# Side-chain swaps in a minibinder against very short patch repair endonuclease

The target is bacterial very short patch repair endonuclease.

Target sequence: MADVHTKEQRSFNMSKVRSSNTKPEVKLRKALFAERFRYSLHNKKLPGKPDIVLRKYKTIIQVNGCFWHGHEGCRYFIIPKTRTEFWTHKITGTANRDKINNKKLTDLGWKVITVWECDLKTDKFEETLLEVFEQIKNES

Starting binder: DEEDEEDMEAAREMMEDMMEHVQKRAKSGSLKSAMKVAFKMAKSLAKNSKDPEDVFAGVMKMYEDFMDAVEEQ

Backbone model:
Amino acid sequence: MADVHTKEQRSFNMSKVRSSNTKPEVKLRKALFAERFRYSLHNKKLPGKPDIVLRKYKTIIQVNGCFWHGHEGCRYFIIPKTRTEFWTHKITGTANRDKINNKKLTDLGWKVITVWECDLKTDKFEETLLEVFEQIKNES
Amino acid sequence: DEEDEEDMEAAREMMEDMMEHVQKRAKSGSLKSAMKVAFKMAKSLAKNSKDPEDVFAGVMKMYEDFMDAVEEQ
């Protein structure tokens, strides 16, 4: 009975566009907690201000937006036709900063797992989650 | 300050470009109407925001939702 009424609401409600409750990062964090992982958000002390820090495993998880970090082959990544050089430069700059920050983190002994937001969508979430769990526990 | 204003202007132009892209692919009148309403609201929110990151995030979520809807039509 409860499931039926939720299907009647089509989901282009703009008042929820900015809601952090729907952020892919929150979805991932909840799943990590449910699997009994413990983490902290000490991102401002580390290069790149990482999203999720699992100290027990010396592991960092970064959740990357597909547009901003230039996820090639993703249907959500397009380079706009208007101001193409501006956007190419901005996205390339972000990708270069990602590489620099990841190297700083690995130089400090951290393992860095990168998760694309599109891989956290409903149809891919369970598969991605299992891969993340395996990578957290895998030394190599 | 002035870099934030340039980023805001670029965000507004990107929103217009994405609206045209998605609307050309929409075939049903109800989807086209929903797109017009959503983009109008997003433009209003962008005018009231001073944070380019929030504007970009809103535009991207809206674009992703409509691209999914276009795929399903």

Every structure and binding outcome here is a prediction from modelled complexes, and none has been measured.

## 1. Asp17Glu/Ala57His

Asp17Glu/Ala57His seemingly has higher predicted affinity than the starting binder, and becomes the incumbent. The start has no reliable docking arrangement. Now Glu17, in binder helix 1, lies against target Pro80 and Lys81 and hydrogen-bonds to the backbone of Lys81 and Thr82, as well as to the Thr82 side chain. His57, in helix 3, meets target Trp68. Glutamate's extra methylene may provide the reach to that loop, but the swaps arrive together, so neither gets sole credit.

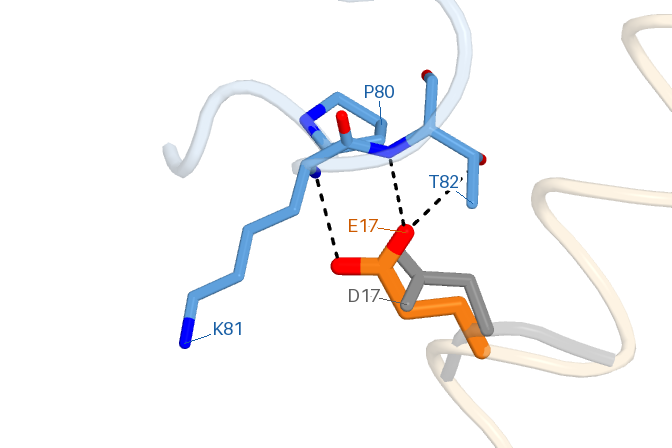
Asp17Glu beside target Pro80, Lys81 and Thr82, with the old side chain gray, the new one orange and target residues blue. In every panel, a dashed line is a polar contact in that particular model; a bond that most other predictions lack is treated as absent in the text.

## 2. Glu17Asp/Met60Ala

Glu17Asp/Met60Ala is predicted to reduce affinity, so the incumbent stays. The binder no longer docks convincingly. Aspartate keeps the charge but may fall short of the target's Lys81 and Thr82 backbone, while alanine removes most of the helix 3 side chain that covered target Phe67. Either loss could matter.

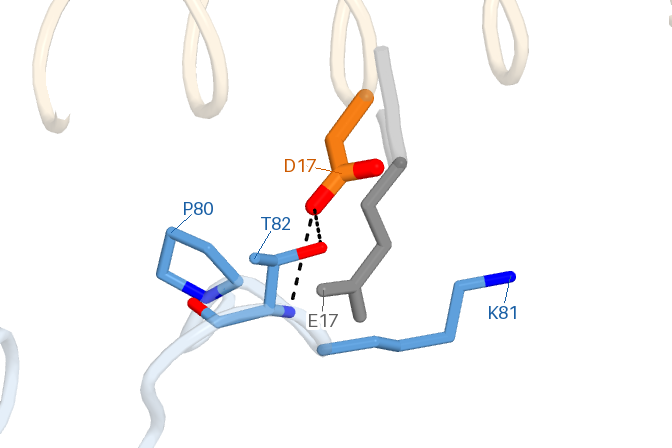
Glu17Asp with target Pro80, Lys81 and Thr82.

## 3. Ala10Glu/Met14Val/Glu71Asp

The complex with Ala10Glu/Met14Val/Glu71Asp is likely far looser than the incumbent's, and the variant is dropped. No dependable placement emerges. In helix 1, Ala10 sits against target Arg83, Phe86 and Trp87, and binder Met14 against target Phe67, Pro80 and Trp87. A carboxylate and a short, branched valine both look ill suited to this largely aromatic patch. Shortening Glu71, in the binder's tail, may also strain its salt bridge to target Arg75.

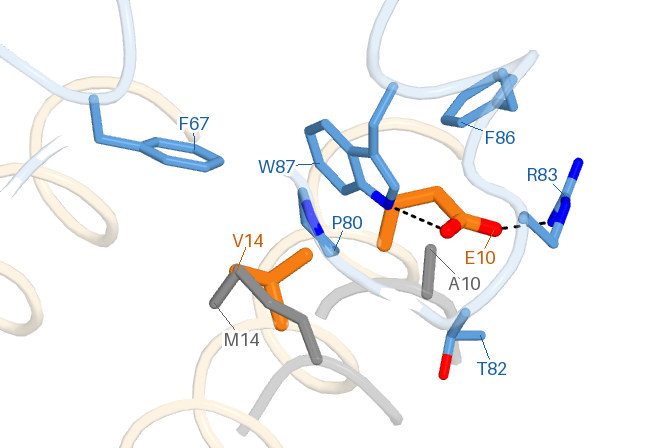
Ala10Glu and Met14Val with target Phe67, Pro80, Thr82, Arg83, Phe86 and Trp87.

## 4. Met60Ile

For Met60Ile, the affinity prediction is about level with the incumbent, which stays. Isoleucine keeps methionine's contact with target Phe67 and adds Trp68. Elsewhere, binder Glu6 gains a salt bridge to target Arg83, while binder Ala10 loses touch with target Trp87. Either hydrophobic side chain appears acceptable here.

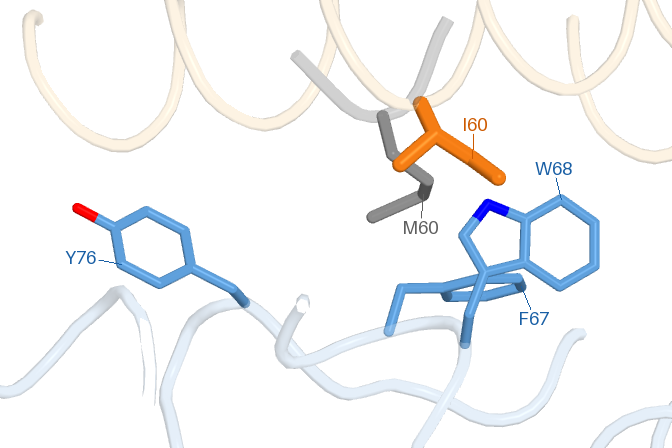
Met60Ile with target Phe67, Trp68 and Tyr76.

## 5. Glu13Val/Glu17Asp

Glu13Val/Glu17Asp appears to bind more weakly than the incumbent in the model and is set aside. Its placement is uncertain. Glu13, in helix 1, lies along target Arg83 and forms a salt bridge that valine cannot make. Aspartate at binder position 17 again accompanies a decline, though again with a second swap that could be responsible.

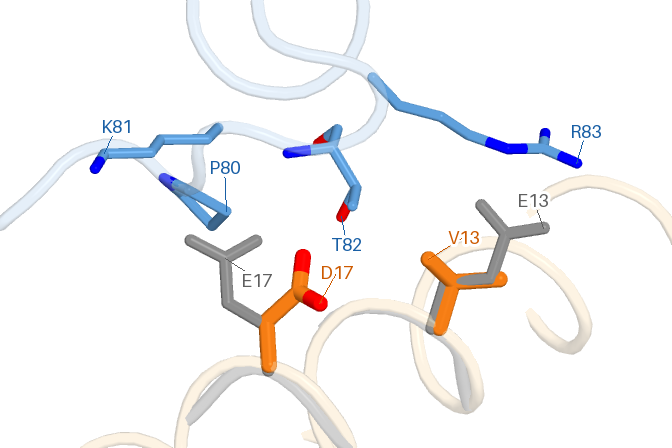
Glu13Val and Glu17Asp laid onto the earlier design's pose, with target Pro80, Lys81, Thr82 and Arg83.

## 6. Ala10Tyr

Ala10Tyr is a strongly affinity-reducing swap in the prediction and is not kept. This swap alone is enough to lose reliable docking. An aromatic ring might seem a natural partner for target Phe86 and Trp87, but alanine's methyl already touches both, along with Arg83. The likely explanation is that helix 1 comes too close to leave room for more.

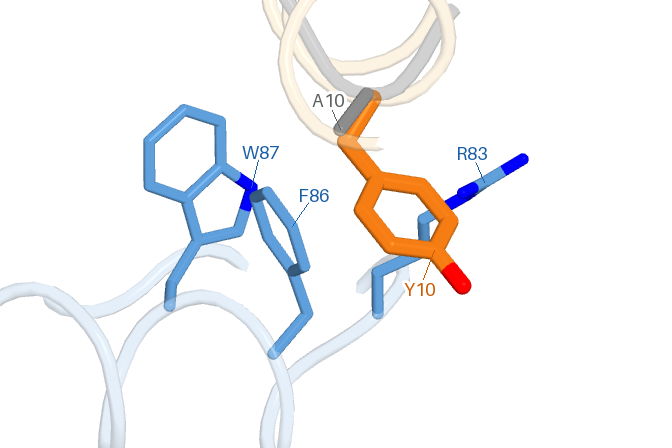
Ala10Tyr laid onto the earlier design's pose, with target Arg83, Phe86 and Trp87.

## 7. Ala10Glu/Glu17Ser

With Ala10Glu/Glu17Ser, the complex is expected to be much looser, and the incumbent holds. The model finds no settled arrangement. Glutamate brings bulk and charge to the apparently tight spot by target Phe86 and Trp87. Serine can hydrogen-bond, but is probably too short to replace binder Glu17 at target Lys81 and Thr82.

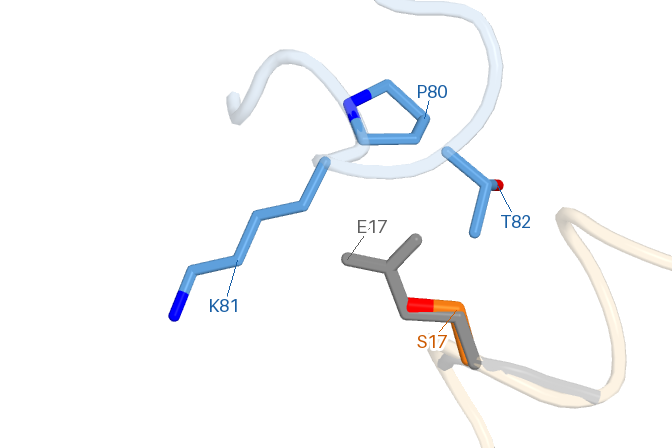
Glu17Ser laid onto the earlier design's pose, with target Pro80, Lys81 and Thr82.

## 8. Glu17Val/Glu71Lys

The affinity forecast for Glu17Val/Glu71Lys is a steep decline, so neither swap is carried forward. Docking is again unresolved. Valine has no polar group to accept the hydrogen bonds from target Lys81 and Thr82, and lysine puts a positive charge where binder Glu71 paired with target Arg75. The damage could come from either end of the interface.

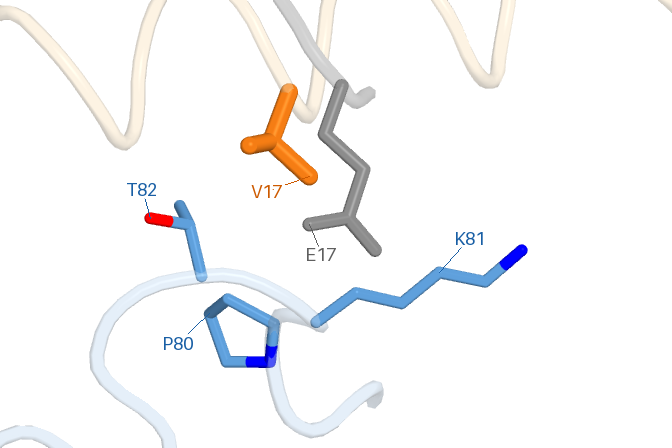
Glu17Val with target Pro80, Lys81 and Thr82.

## 9. Met15Phe

Met15Phe seems to have much the same predicted affinity as the incumbent and is not adopted. Neither side chain makes lasting contact with the target from this helix 1 position, which may explain the indifference. The binder shifts and its Glu6 picks up a salt bridge to target Arg83, without evident benefit.

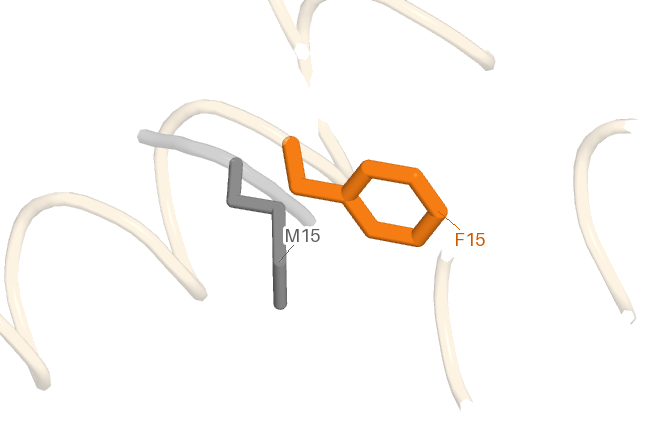
Met15Phe, with no target residue near enough to be drawn.

## 10. Phe56Ala/Tyr63Phe/Glu72Pro

Phe56Ala/Tyr63Phe/Glu72Pro enhances computed affinity and becomes the incumbent. In helix 3, Ala56 still touches target Trp68 and Trp87, and Phe63 still meets target Ile78 without the hydroxyl. Position 72, in the tail, has no steady partner before or after.

Along helix 1, Glu6 gains a backbone hydrogen bond with target Arg83, Asp7 reaches target Phe86, and Glu13 hydrogen-bonds to target Thr82. Binder Glu17 loses its bond to that threonine's side chain, and binder Met18 leaves target Phe67. Removing the ring at position 56 may let the helices settle differently, but no swap is isolated.

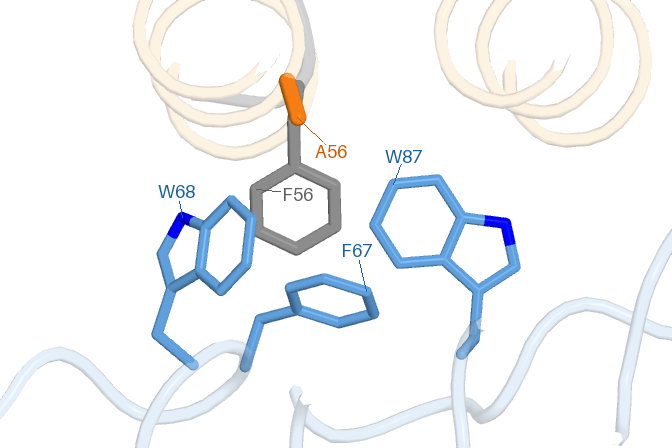
Phe56Ala with target Phe67, Trp68 and Trp87.

## 11. Asp68His

The Asp68His complex is likely looser than the incumbent's, and the swap is discarded. Binder Asp68, late in helix 3, forms salt bridges with target Arg75 and Lys121 and hydrogen-bonds to Tyr76. Histidine keeps the hydrogen bond and touches Lys121, but the salt bridges go. The binder shifts, bringing its Leu45 to target Met14 and taking its Gln73 off target Arg75. This basic patch seems to prefer a negative charge.

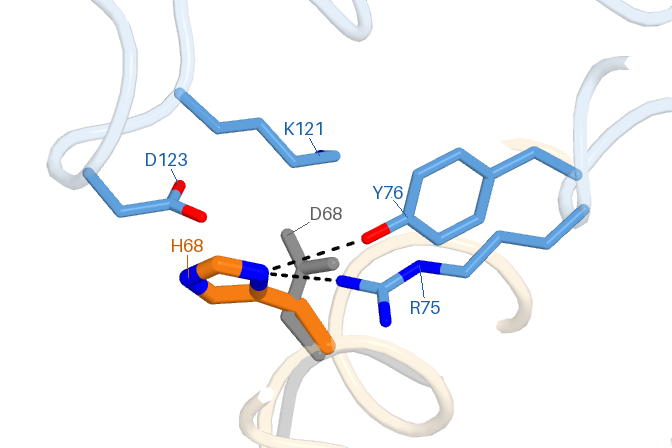
Asp68His with target Arg75, Tyr76, Lys121 and Asp123, the old binder laid onto the new pose.

## 12. Glu13Tyr/His57Leu

For Glu13Tyr/His57Leu, predicted affinity falls below the incumbent's, so both swaps are dropped. Tyrosine still touches target Thr82 but gives up glutamate's hydrogen bond to it and the salt bridge with Arg83. Binder Glu9 also loses its close contact with that arginine. His57 only grazes target Trp68, and leucine grazes target Arg18 instead. A new salt bridge from binder Asp54 to Arg18 apparently cannot compensate.

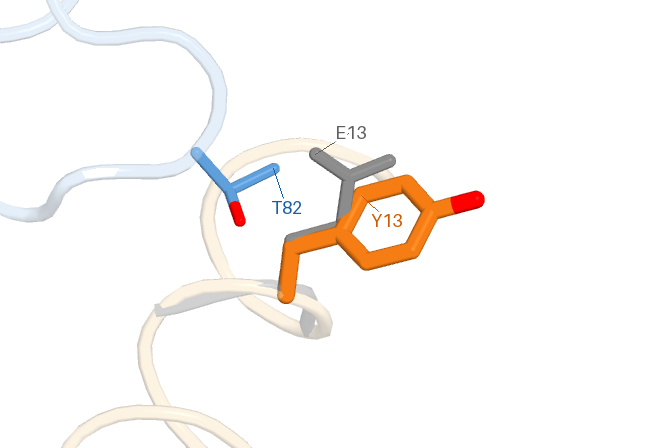
Glu13Tyr with target Thr82, the old binder laid onto the new pose.

## 13. Asp7Glu

Asp7Glu apparently binds more tightly in the model and takes over as incumbent. This residue near the start of helix 1 stays against target Phe86, yet loses its salt bridge to Lys90. Binder Met60, Asp68 and Gln73 gain contact with target Trp68, Lys121 and Asp123, respectively. Binder Glu6 and Ala10 lose contact with target Arg83, and binder Glu53 with target Trp68. Glutamate favors helices more than aspartate does, which could help, but the contacts give no clear explanation.

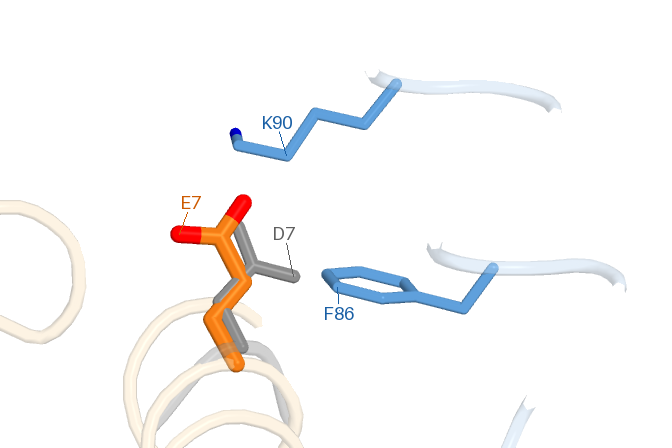
Asp7Glu with target Phe86 and Lys90.

## 14. Met18His/Glu64Thr

Met18His/Glu64Thr is roughly affinity-neutral in the prediction, and the incumbent remains. In helix 1, methionine rests on target Pro80, whereas histidine only brushes Phe67, Ile78 and Pro80. In helix 3, threonine keeps the contact with target Tyr76 and removes a negative charge near target Glu117. The binder shifts: its Asp65 pairs with target Lys121 and its Glu53 regains target Trp68, while its Met60 and Gln73 leave target Trp68 and Asp123. Gains and losses may cancel.

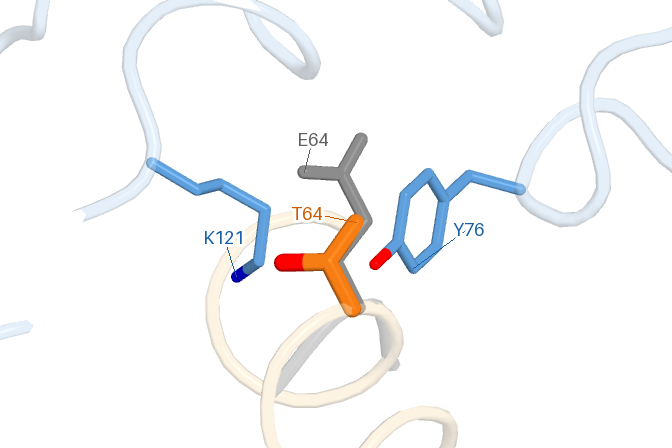
Glu64Thr with target Tyr76 and Lys121, the old binder laid onto the new pose.

## 15. Glu9Tyr/Met14Lys

A binder bearing Glu9Tyr/Met14Lys likely forms a far looser complex, and is not retained. It has no trustworthy placement. Tyrosine cannot reproduce the salt bridge from Glu9, in helix 1, to target Arg83. Lysine resembles methionine in length, but would bring a charge among target Phe67, Pro80 and Trp87, where burying it is probably costly.

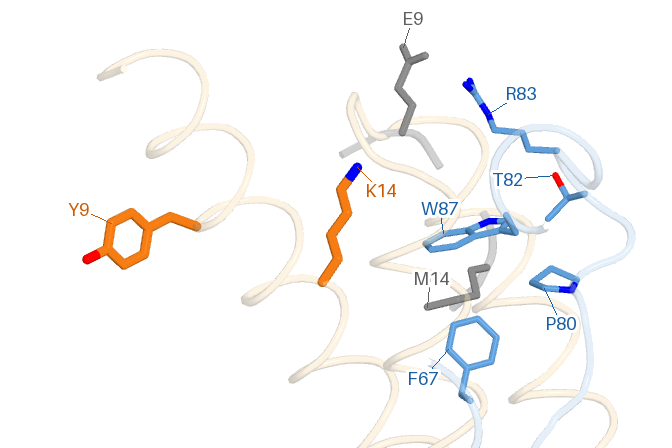
Glu9Tyr and Met14Lys laid onto the earlier design's pose, with target Phe67, Pro80, Thr82, Arg83 and Trp87.

## 16. His57Gln/Asp68Thr

The affinity call for His57Gln/Asp68Thr is a predicted decline, leaving the incumbent in place. Glutamine touches target Trp68 but lacks the hydrogen bond His57 now makes to it. Threonine, like histidine at binder position 68, keeps the bond to target Tyr76 and forfeits the salt bridges to Arg75 and Lys121. The binder shifts, and its tail loses Glu71's backbone bond with target Arg75 and Gln73's contacts with target Arg75 and Asp123. The missing charge is a plausible contributor.

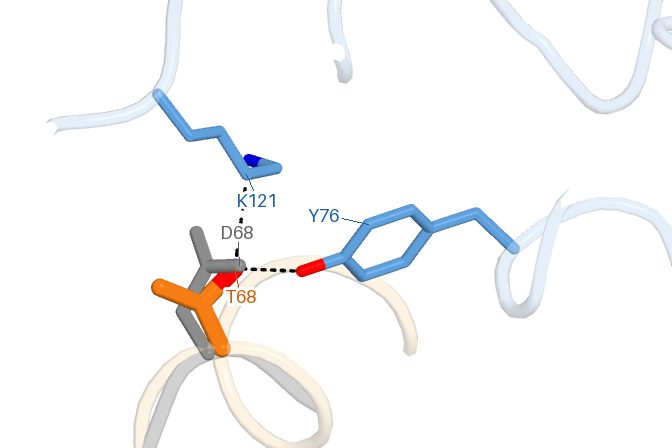
Asp68Thr with target Tyr76 and Lys121, the old binder laid onto the new pose.

## 17. Ala10Leu/Asp68Thr

Ala10Leu/Asp68Thr seemingly has much lower computed affinity than the incumbent and is dropped. No stable arrangement is identified. Threonine again removes the charge facing target Arg75 and Lys121, but the previous variant still docked with it. That casts suspicion on leucine beside target Phe86 and Trp87, where even a hydrophobic side chain may be too large.

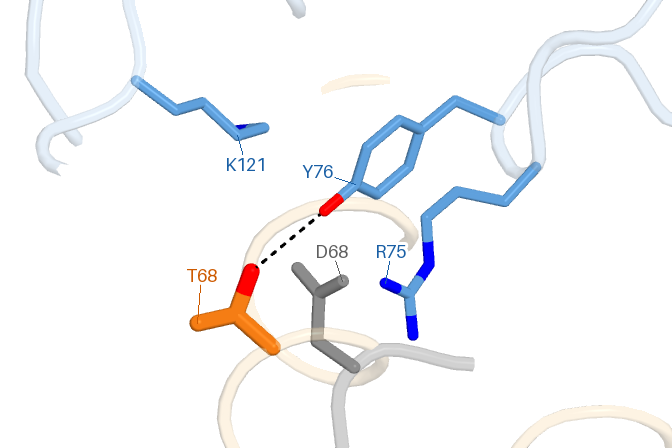
Asp68Thr with target Arg75, Tyr76 and Lys121.

## 18. Met18His/Met60Ile

Met18His/Met60Ile is predicted to enhance affinity and becomes the incumbent. His18 keeps methionine's contact with target Pro80, and Ile60 stays against target Phe67 and Trp68. Around target Thr82, binder Glu17 trades a nonpolar contact for a restored hydrogen bond, while binder Glu13 lets go. Binder Lys61 newly touches target Val17. Both swaps appeared in neutral variants earlier, so the gain may depend on their pairing or on the swaps accumulated around them.

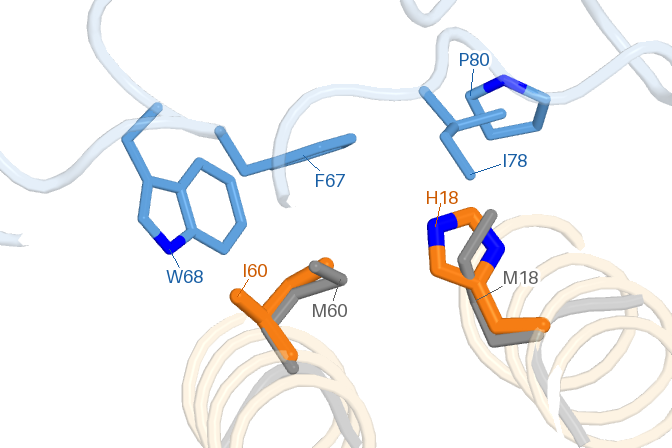
Met18His and Met60Ile with target Phe67, Trp68, Ile78 and Pro80, the old binder laid onto the new pose.

## 19. Glu9Asp/Phe63Asp/Asp68Arg

The Glu9Asp/Phe63Asp/Asp68Arg complex is expected to be far looser, so the incumbent stands. The binder loses its defined placement. Asp9 has less reach toward target Arg83, Asp63 puts a charge where a ring met target Tyr76 and Ile78, and Arg68 brings a like charge to target Arg75 and Lys121. Each is a plausible cause.

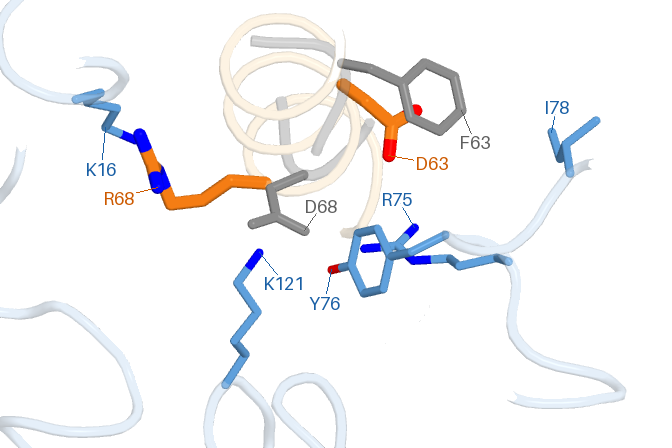
Phe63Asp and Asp68Arg laid onto the earlier design's pose, with target Lys16, Arg75, Tyr76, Ile78 and Lys121.

## The best design and what the target wants

The best overall is variant 18, which carries Asp7Glu/Asp17Glu/Met18His/Phe56Ala/Ala57His/Met60Ile/Tyr63Phe/Glu72Pro. It is predicted to bind far better than the start, with a confidently modelled interface.

Final binder: DEEDEEEMEAAREMMEEHMEHVQKRAKSGSLKSAMKVAFKMAKSLAKNSKDPEDVAHGVIKMFEDFMDAVEPQ

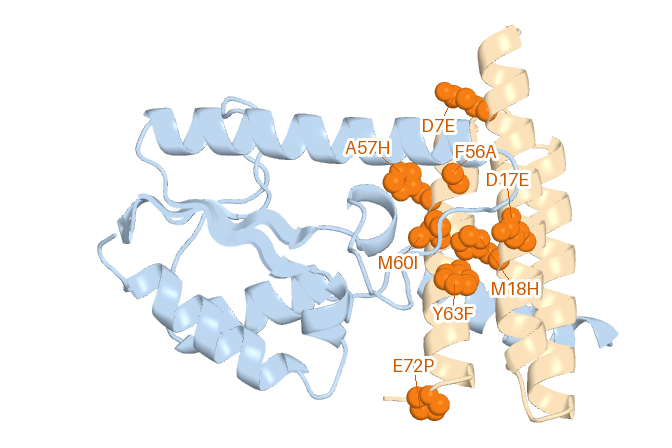
The whole final complex, with the target pale blue, the binder pale orange and side chains that differ from the start as orange spheres.

The predictions favor a hydrophobic center with acidic residues around it. In the center, binder Met14 meets target Phe67, Pro80 and Trp87, and binder Ile60 covers target Phe67 and Trp68, where methionine also serves. Binder Phe63 lies against target Tyr76 and Ile78, and binder Ala56 and His57 against target Trp68. Binder position 10 should stay small, since every enlargement tried beside target Phe86 and Trp87 accompanies a large predicted loss.

Around that center, the models favor binder Glu17 for reaching the target's Lys81 and Thr82 backbone, binder Glu9 and Glu13 for target Arg83, binder Asp68 for target Arg75, Tyr76 and Lys121, and binder Glu71 for target Arg75. Glutamate also beats aspartate at binder position 7, despite losing a salt bridge.

The predictions argue against bulk at binder position 10, charge at 14 or 63, shorter side chains at 17, and removing or reversing the acids that face target Arg75, Arg83 and Lys121. Single swaps support this directly at positions 10 and 68, while the other warnings are inferred from combined swaps.